Scientist: The target is a TIGR03067 domain-containing protein from Bacteroidota: MKLLTFIAFLTISLNGQLPISTKVQQQLDGTWLPIRQEINGEQIPDKFLSIQKLILSGNDFSMTAESTDKGKFDYEERKMDIYVKEGANAGKHFTAIYKLENDLLTICYNLGGDSYPEAFDTSNQPLFFMSVFKRSTE

The starting nanobody, numbered sequentially along its chain, is: EVQLVESGGGLVQAGGSLRLFCAASGFTISRDGFAWLRQAPGKRREWVALITSTGRPLYADSVKDRFTISRDNAKNTVSLQMNSLKPEDTAIYFCARLQNMIPTLWGQGTQVTVSS

A model of the two together, with the target as the first chain:
């Protein structure tokens, strides 16, 4: 008999007792629309935001703007690592910090991938890029 | 070595014209977007114009109908034609490479000065 008694164990887990990493990942899953972006201390005009969309699903991401970048991301507590597998930025690794507050997802990237940003601030950092997303209500 | 180099800045009288160039070396521009930004003394940098990888332009309201962004993939350059220049157009002008709208490379800038 190769089947295990997994069903009873899984029903206990459905009582809202998810692992912390699974719970955080479910909070990030969804479609995210940028409402504010900043690079090197300069706010990007709102006109550029409307064509962009970030989709997070598990450890997979899809970032659509002019084209679509796809790949994997890992995250814990405040740190995120983004590995672009397909698209214009394929082969790049971005390091980042993130926060989720009141259905706003803020990600501050170091596009150089060599260290994590220390604050949500891109000033005087030519490769620092910050995006504030709202969850899409569809 | 991957670089963007701006040129074509200078001194011009109000009502005059200048053409800025952004020359890319170390990569082919055909799949990238590009932007021009400017910074006047004592002010924040601001977006001026953008051109997509497919050639669609977008302009700040302050320069619309006076400035034209264009690209020449064969010459590996992006340019900004600036007409009807005003003293408030005085700034350092920077070009930026956009890979899927992510600014991954900056030029050093070129000075434009518009005298009254």
């Amino acid at each position: 008999m190769k089947l295990l008694t997994f069903i009873a164990f899984l029903t206990i887990s459905l009582n809202g007792q998810l692992p912390i990493s699974t719970k955080v990942q479910q909070q990030l899953d969804g479609t995210w629309l940028p409402i504010r972006q900043e690079i090197n201390g300069e706010q990007i005009p709102d006109k550029f935001l409307s064509i962009q969309k970030l989709i997070l699903s598990g450890n997979d991401f899809s970032m659509t703007a002019e084209s679509t970048d796809k790949g994997k991301f890992d995250y814990e507590e405040r740190k995120m690592d983004i590995y672009v597998k397909e698209g214009a930025n394929a082969g790049k690794h971005f390091t980042a910090i993130y926060k989720l507050e009141n259905d706003l997802l803020t990600i501050c990237y170091n596009l150089g991938g060599d260290s994590y940003p220390e604050a949500f601030d891109t000033s005087n950092q030519p490769l620092f890029f910050m995006s504030v997303f709202k969850r899409s209500t569809e | 070595e991957v670089q963007l180099v701006e040129s074509g800045g200078g001194l011009v009288q109000a009502g005059g014209s200048l053409r800025l160039f952004c020359a890319a070396s170390g990569f082919t521009i055909s799949r990238d977007g590009f932007a021009w930004l400017r910074q006047a003394p004592g002010k924040r940098r601001e977006w001026v114009a953008l051109i997509t990888s497919t050639g669609r332009p977008l302009y700040a309201d302050s320069v619309k109908d006076r400035f034209t962004i264009s690209r020449d993939n064969a010459k590996n350059t992006v340019s900004l034609q600036m007409n009807s220049l005003k003293p408030e157009d005085t700034a350092i002008y920077f070009c930026a490479r956009l890979q899927n709208m992510i600014p991954t490379l900056w030029g050093q800038g070129t000075q434009v000065t518009v005298s009254s």

Colleague: All the structures and binding effects here come from computation, not measurement.

Scientist: The first step is T54->I, in the binder's CDR2. Would that variant lose grip on the target?

Colleague: No, its predicted grip stays about the same. Threonine and isoleucine both only graze the target's E66, so trading a hydroxyl for more hydrocarbon seems to matter little here. The starting design remains our reference, the best so far.

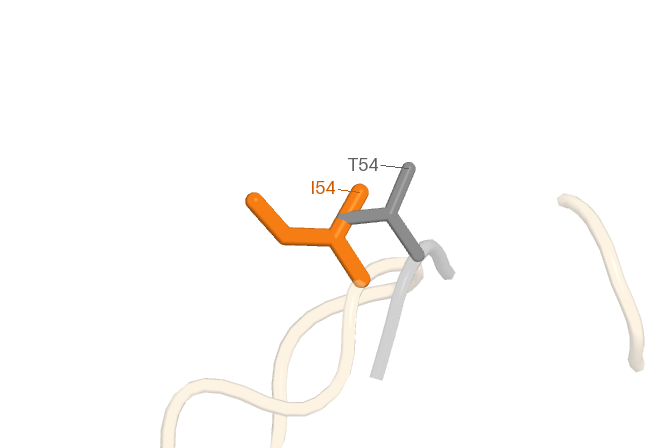
T54->I, with the old side chain gray and the new one orange; target residues, blue in these close-ups, are too distant to appear here. Throughout, dashed lines are the polar contacts of just the one model drawn; the text follows the consensus of the predictions, so the two can differ.

Scientist: Is a variant with G33->L in CDR1 and S53->E in CDR2 a weaker or stronger partner?

Colleague: Much weaker, it appears: the prediction finds no reliable binding arrangement. In the reference, G33 lies just within reach of the target's E66, and S53 hydrogen-bonds to that residue. Leucine may crowd the spot, and glutamate may repel E66, but the paired swaps can't be judged separately. Neither is kept.

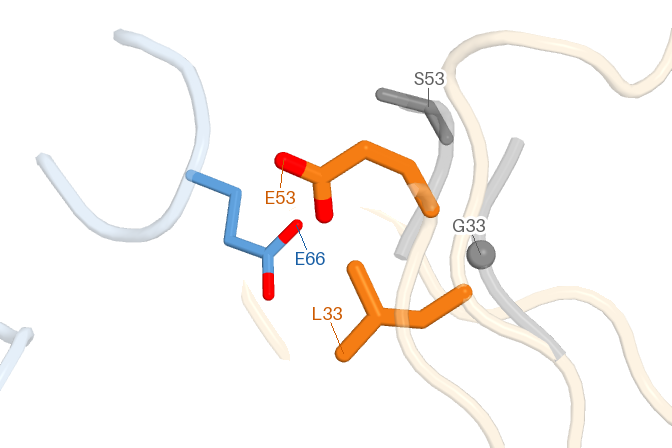
S53->E and G33->L, with the target's E66.

Scientist: How would you describe the impact of L50->V, in CDR2, on binding?

Colleague: Negligible, most likely. Valine rests against the target's F48 as leucine does, so the shorter hydrophobic side chain apparently suffices for that aromatic ring. The reference keeps L50.

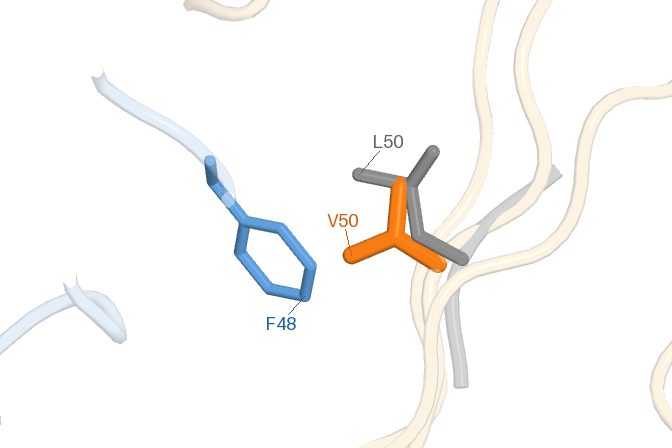
L50->V, with the target's F48.

Scientist: For Q99->K, in CDR3, which way does binding move, if at all?

Colleague: Upward: predicted binding improves greatly. Q99 hydrogen-bonds to the target's K92 and, through its backbone, to N89. Lysine gives up the K92 bond, keeps the N89 bond and lies against the target's A88, which suits its long hydrocarbon stem.

The whole binder also shifts. Its R45 forms a salt bridge with the target's E42, and its R56 and L58 meet the target's I51, while its S53 and N100 lose hydrogen bonds to E66. The gain may owe as much to this reseating as to the lysine's own contacts. This becomes the reference.

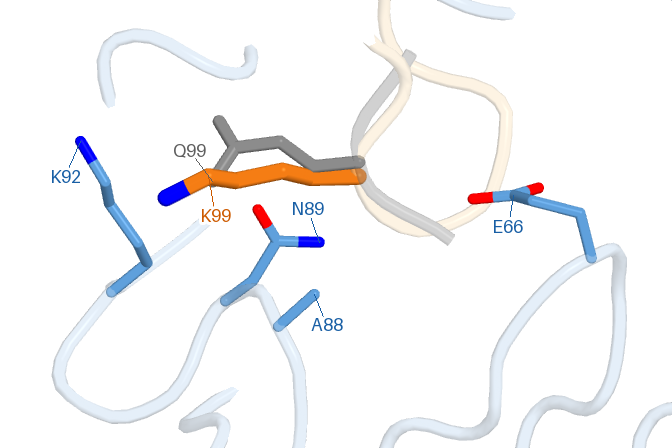
Q99->K, with the target's E66, A88, N89 and K92.

Scientist: True or false: L58->I, in CDR2, would cost the binder some of its binding.

Colleague: True, the model has it losing binding. Isoleucine retains leucine's contacts with the target's F48 and I51 and adds K47. Elsewhere, the binder's S53 bonds to E66 again, but its R45 loses the salt bridge to E42, and its K99 and N100 lose hydrogen bonds to N89 and M63. Branching closer to the backbone may seat the binder less well. L58 stays.

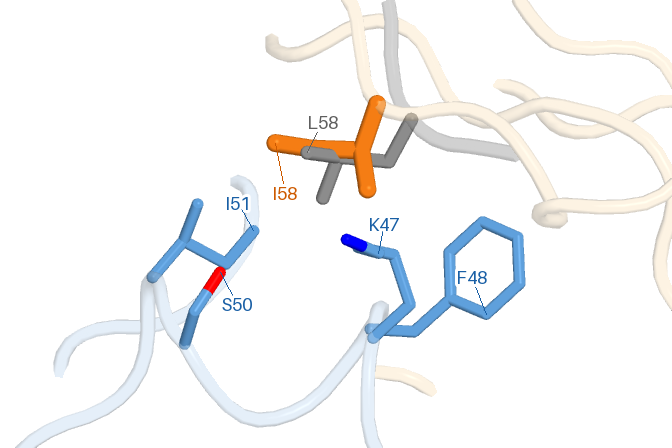
L58->I, with the target's K47, F48, S50 and I51.

Scientist: With D32->Y in CDR1 and I102->V in CDR3, would the binder lose grip?

Colleague: No, its grip is predicted to tighten. D32 has no lasting target contact, whereas tyrosine reaches the target's A88. Valine keeps isoleucine's contact with the target's L111 and exchanges F94 for F129. The salt bridge to E42 passes from the binder's R45 to its R44, and S53 bonds to the E66 backbone, although the K99 and N100 bonds to N89 and M63 go.

Better nonpolar packing could explain the gain, but neither swap can claim it alone. Both enter the reference.

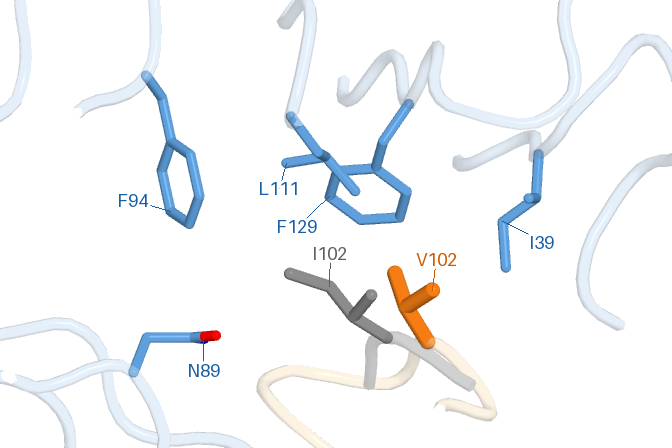
I102->V, with the target's I39, N89, F94, L111 and F129.

Scientist: Is the L98->K variant, changed in CDR3, a weaker or stronger partner?

Colleague: Far weaker, it appears. Both side chains lie against the target's E66, but lysine makes no salt bridge with it. The binder's K99 and N100 even gain hydrogen bonds, so the contacts don't explain the drop. One possibility is that a charge is costly to shelter where leucine sits. The swap is dropped.

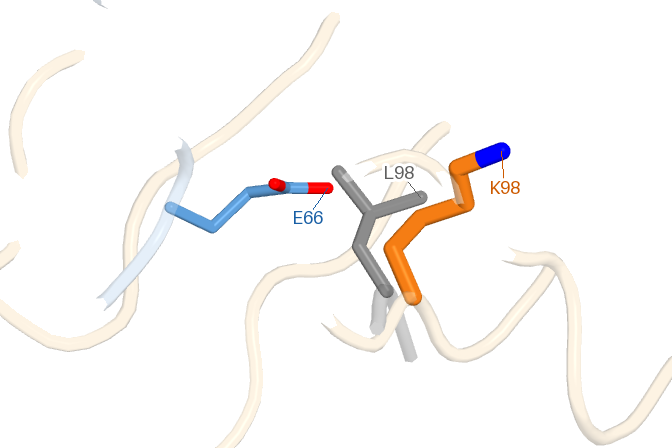
L98->K, with the target's E66.

Scientist: What impact does R31->T, in CDR1, have on binding?

Colleague: Next to none, most likely. Arginine only brushes the target's S67 and G87, and threonine still brushes S67. The long, charged side chain seems to contribute little at this edge. The reference is unchanged.

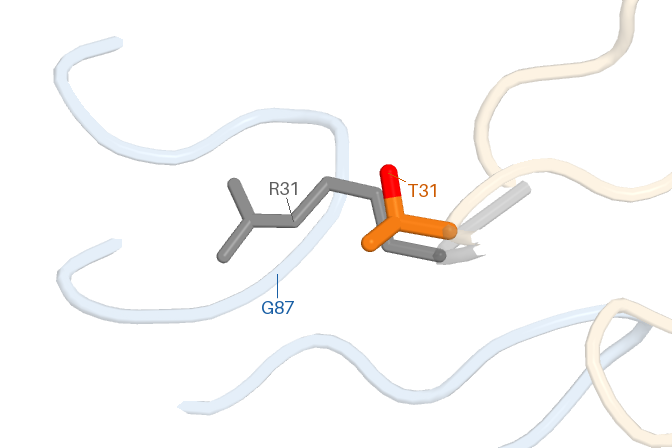
R31->T, with the target's G87.

Scientist: For L50->K in CDR2 together with M101->S in CDR3, what is the direction of any change?

Colleague: Steeply downward: predicted binding deteriorates, and the model cannot place the binder with confidence. In the reference, L50 leans on the target's F48, while M101 nestles against the target's I44, Q52 and A65 and bonds to E66 through its backbone. Lysine brings charge to a hydrophobic contact, and serine is probably too small to fill methionine's space. Either could be responsible, and both are discarded.

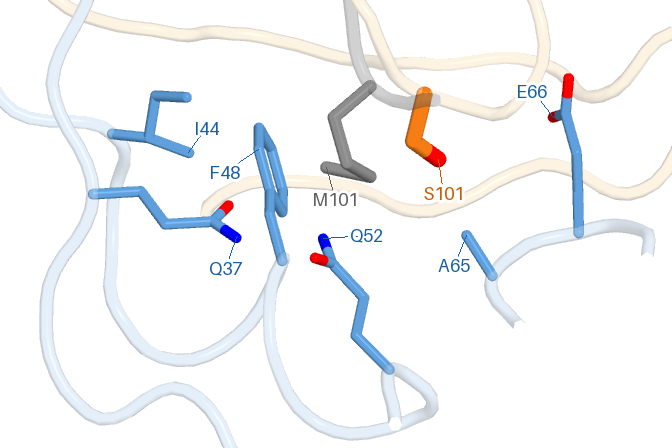
M101->S, with the target's Q37, I44, F48, Q52, A65 and E66.

Scientist: True or false: L58->F would cost the binder some binding.

Colleague: True, binding is expected to fall. Phenylalanine covers the target's F48 and I51 just as leucine does. The binder's R56 loses I51, while its L50 picks up that contact and its R31 bonds to the target's G87 backbone. The wider ring may nudge its neighbors into a poorer fit, though these exchanges don't settle it. We keep leucine.

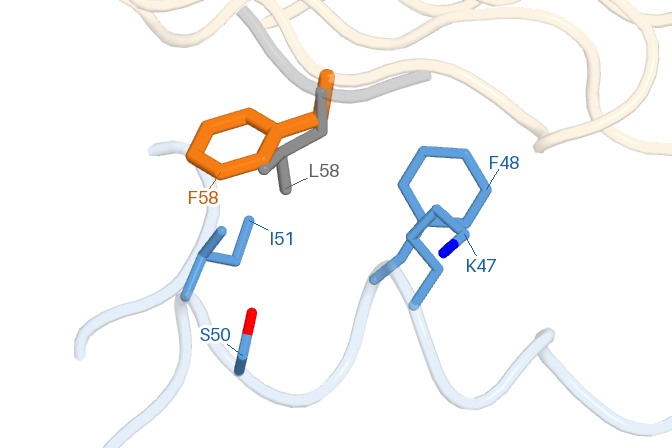
L58->F, with the target's K47, F48, S50 and I51.

Scientist: If Y59->W were made next door, would the grip loosen?

Colleague: No, the modelled grip is about the same. Either aromatic residue only skims the target's K47 and F48, so the larger ring seems to find nothing more to hold. Y59 stays.

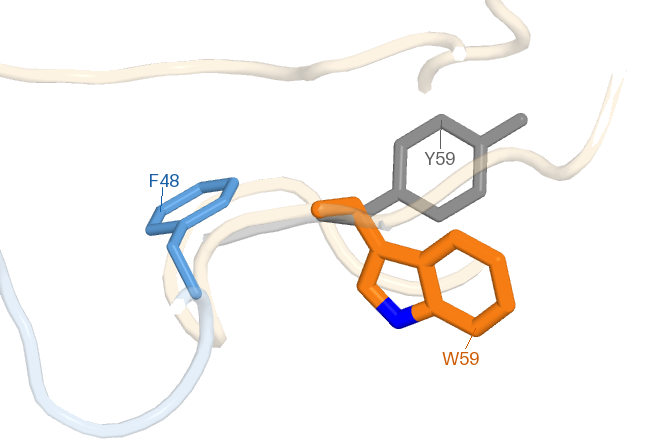
Y59->W, with the target's F48.

Scientist: Do G33->N and S53->K together make a weaker or stronger partner?

Colleague: A much weaker one, it appears, with no dependable bound structure. In the reference, G33 sits near the target's E66, and S53 bonds to the E66 backbone through both its own backbone and its hydroxyl. Lysine might seem a match for glutamate, but those bonds depend on geometry more than charge. Added bulk at either position could disrupt them. Neither swap is adopted.

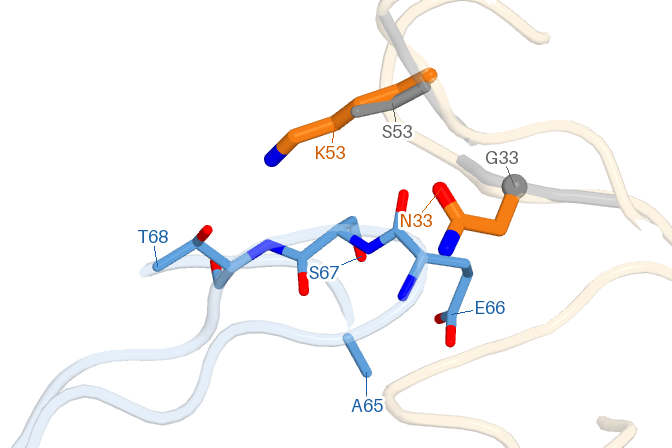
S53->K and G33->N, overlaid on the earlier design's pose, with the target's A65, E66, S67 and T68.

Scientist: How would you describe the impact of R31->G?

Colleague: Negligible, most likely. The faint contact with the target's G87 goes, and the one with S67 remains. As with threonine, this suggests the arginine side chain is dispensable, but the reference retains it.

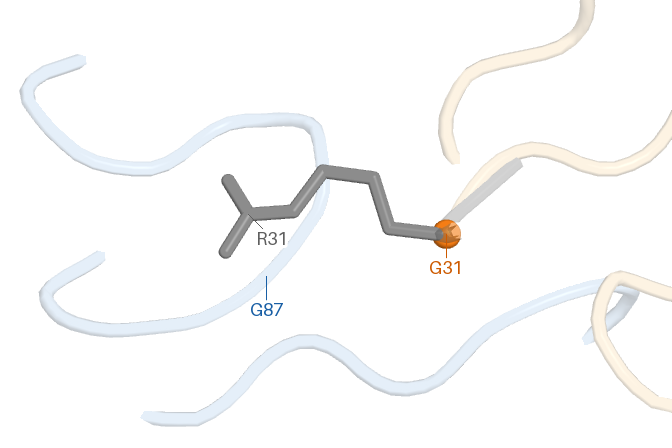
R31->G, with the target's G87.

Scientist: For G33->R on its own, indicate the direction of any change in binding.

Colleague: Sharply downward in the prediction, which yields no credible complex. Glycine hardly touches the target's E66, yet replacing it is enough to do this. All the replacements so far add a sizable side chain, so I infer that there is no room, or that the loop needs glycine's backbone freedom. The earlier paired swaps could therefore have failed through position 33 alone. G33 stays.

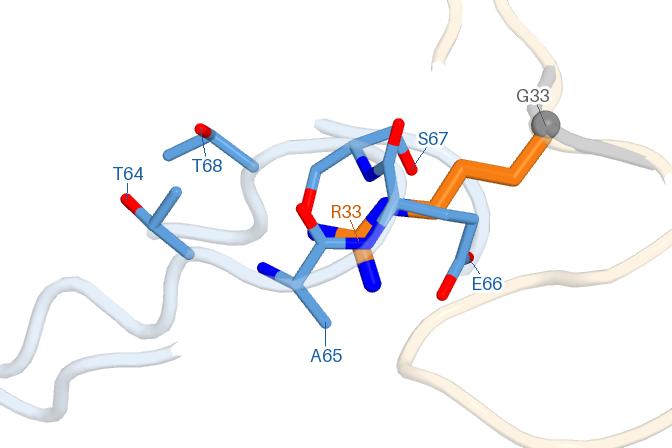
G33->R, overlaid on the earlier design's pose, with the target's T64, A65, E66, S67 and T68.

Scientist: True or false: L58->W would cost the binder some binding.

Colleague: True, much of the predicted binding is lost, and the binder's placement becomes uncertain. Leucine fits against the target's F48 and I51, where tryptophan is probably too bulky. Since isoleucine and phenylalanine also fall short, shape seems to matter here as well as hydrophobicity. The reference stands.

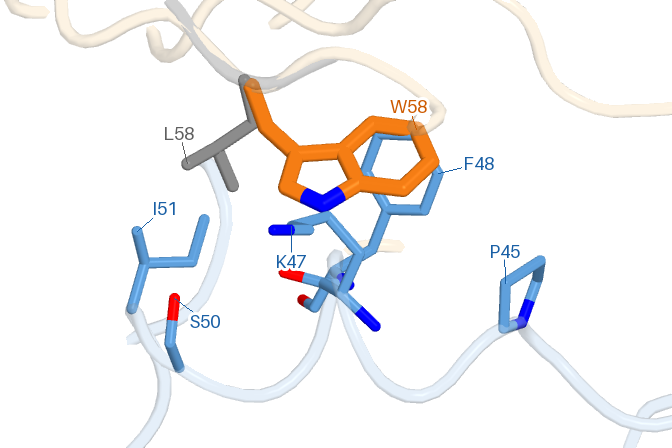
L58->W, overlaid on the earlier design's pose, with the target's P45, K47, F48, S50 and I51.

Scientist: Would L98->H with P103->V, both in CDR3, lose grip on the target?

Colleague: Yes, the computed grip loosens greatly. Histidine only grazes the target's E66, where leucine sits snugly, although valine meets the target's I39 more fully than proline does. The binder's N100 and V102 gain contacts, but its Y32 leaves A88 and its S53 loses the bonds to E66. As with lysine, a polar residue at 98 may be the trouble, but removing proline could also reshape the loop. Neither swap is kept.

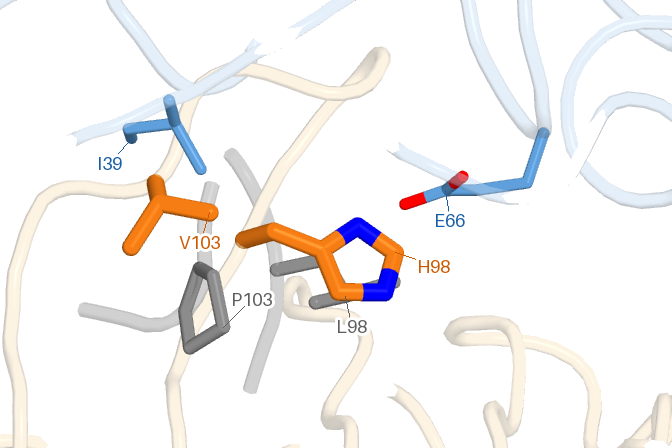
P103->V and L98->H, with the target's I39 and E66.

Scientist: Is the S53->N variant a weaker or stronger partner?

Colleague: Stronger, it appears. Asparagine preserves the backbone-to-backbone hydrogen bond with the target's E66. It gives up serine's side-chain bond to that residue and settles against the target's S67 instead. A slightly larger, neutral polar side chain seems to suit this target loop. This becomes the reference.

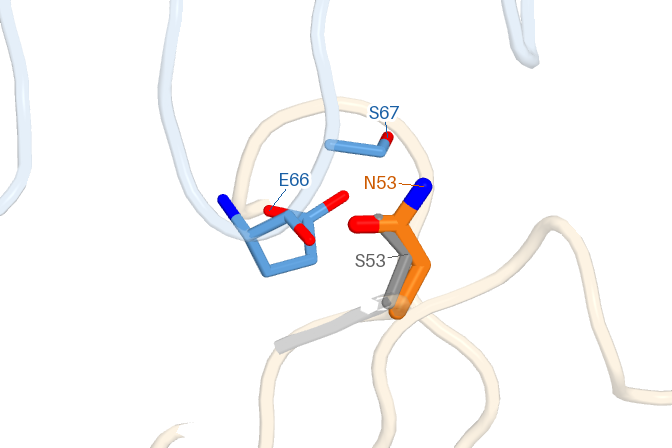
S53->N, with the target's E66 and S67.

Scientist: Which design comes out best overall?

Colleague: That one, carrying D32->Y, S53->N, Q99->K and I102->V. Its interface is modelled with confidence, and it is predicted to bind far better than the starting design: EVQLVESGGGLVQAGGSLRLFCAASGFTISRYGFAWLRQAPGKRREWVALITNTGRPLYADSVKDRFTISRDNAKNTVSLQMNSLKPEDTAIYFCARLKNMVPTLWGQGTQVTVSS

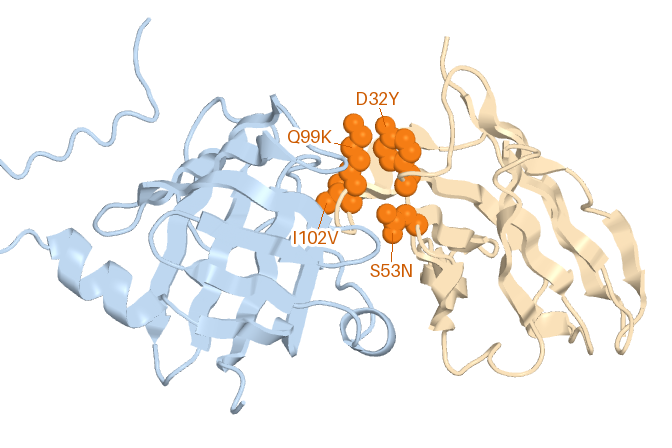
The final complex, with the target pale blue, the binder pale orange and the side chains that differ from the start as orange spheres.

Scientist: So what does this target want from a binder?

Colleague: The predictions favor well-fitted hydrophobic side chains over the target's I44, P45, F48 and I51. The binder's W47, L50, L58 and M101 cover that surface, with R56 also against I51 and D61 forming a salt bridge to the target's K47 alongside. Position 50 tolerates valine, while 58 prefers leucine to every alternative tried.

Around the target's E66, they favor backbone hydrogen bonds from the binder's N53, N100 and M101, with N100 also bonding to the target's D69. Position 53 does best with asparagine, 98 with leucine and 33 with glycine. Lysine at 99 is favored against the target's A88 and N89, despite the like charge of K92 nearby. Tyrosine at 32, on A88, and valine at 102, on L111 and F129, are supported as a pair.

The binder's positions 31, 54 and 59 look tolerant but offer no predicted gain. The things to avoid are bulk at 33, large rings at 58, stripping the hydrophobic side chains from 50 and 101 together, and placing a positive charge at 33 or 98 merely because E66 is close.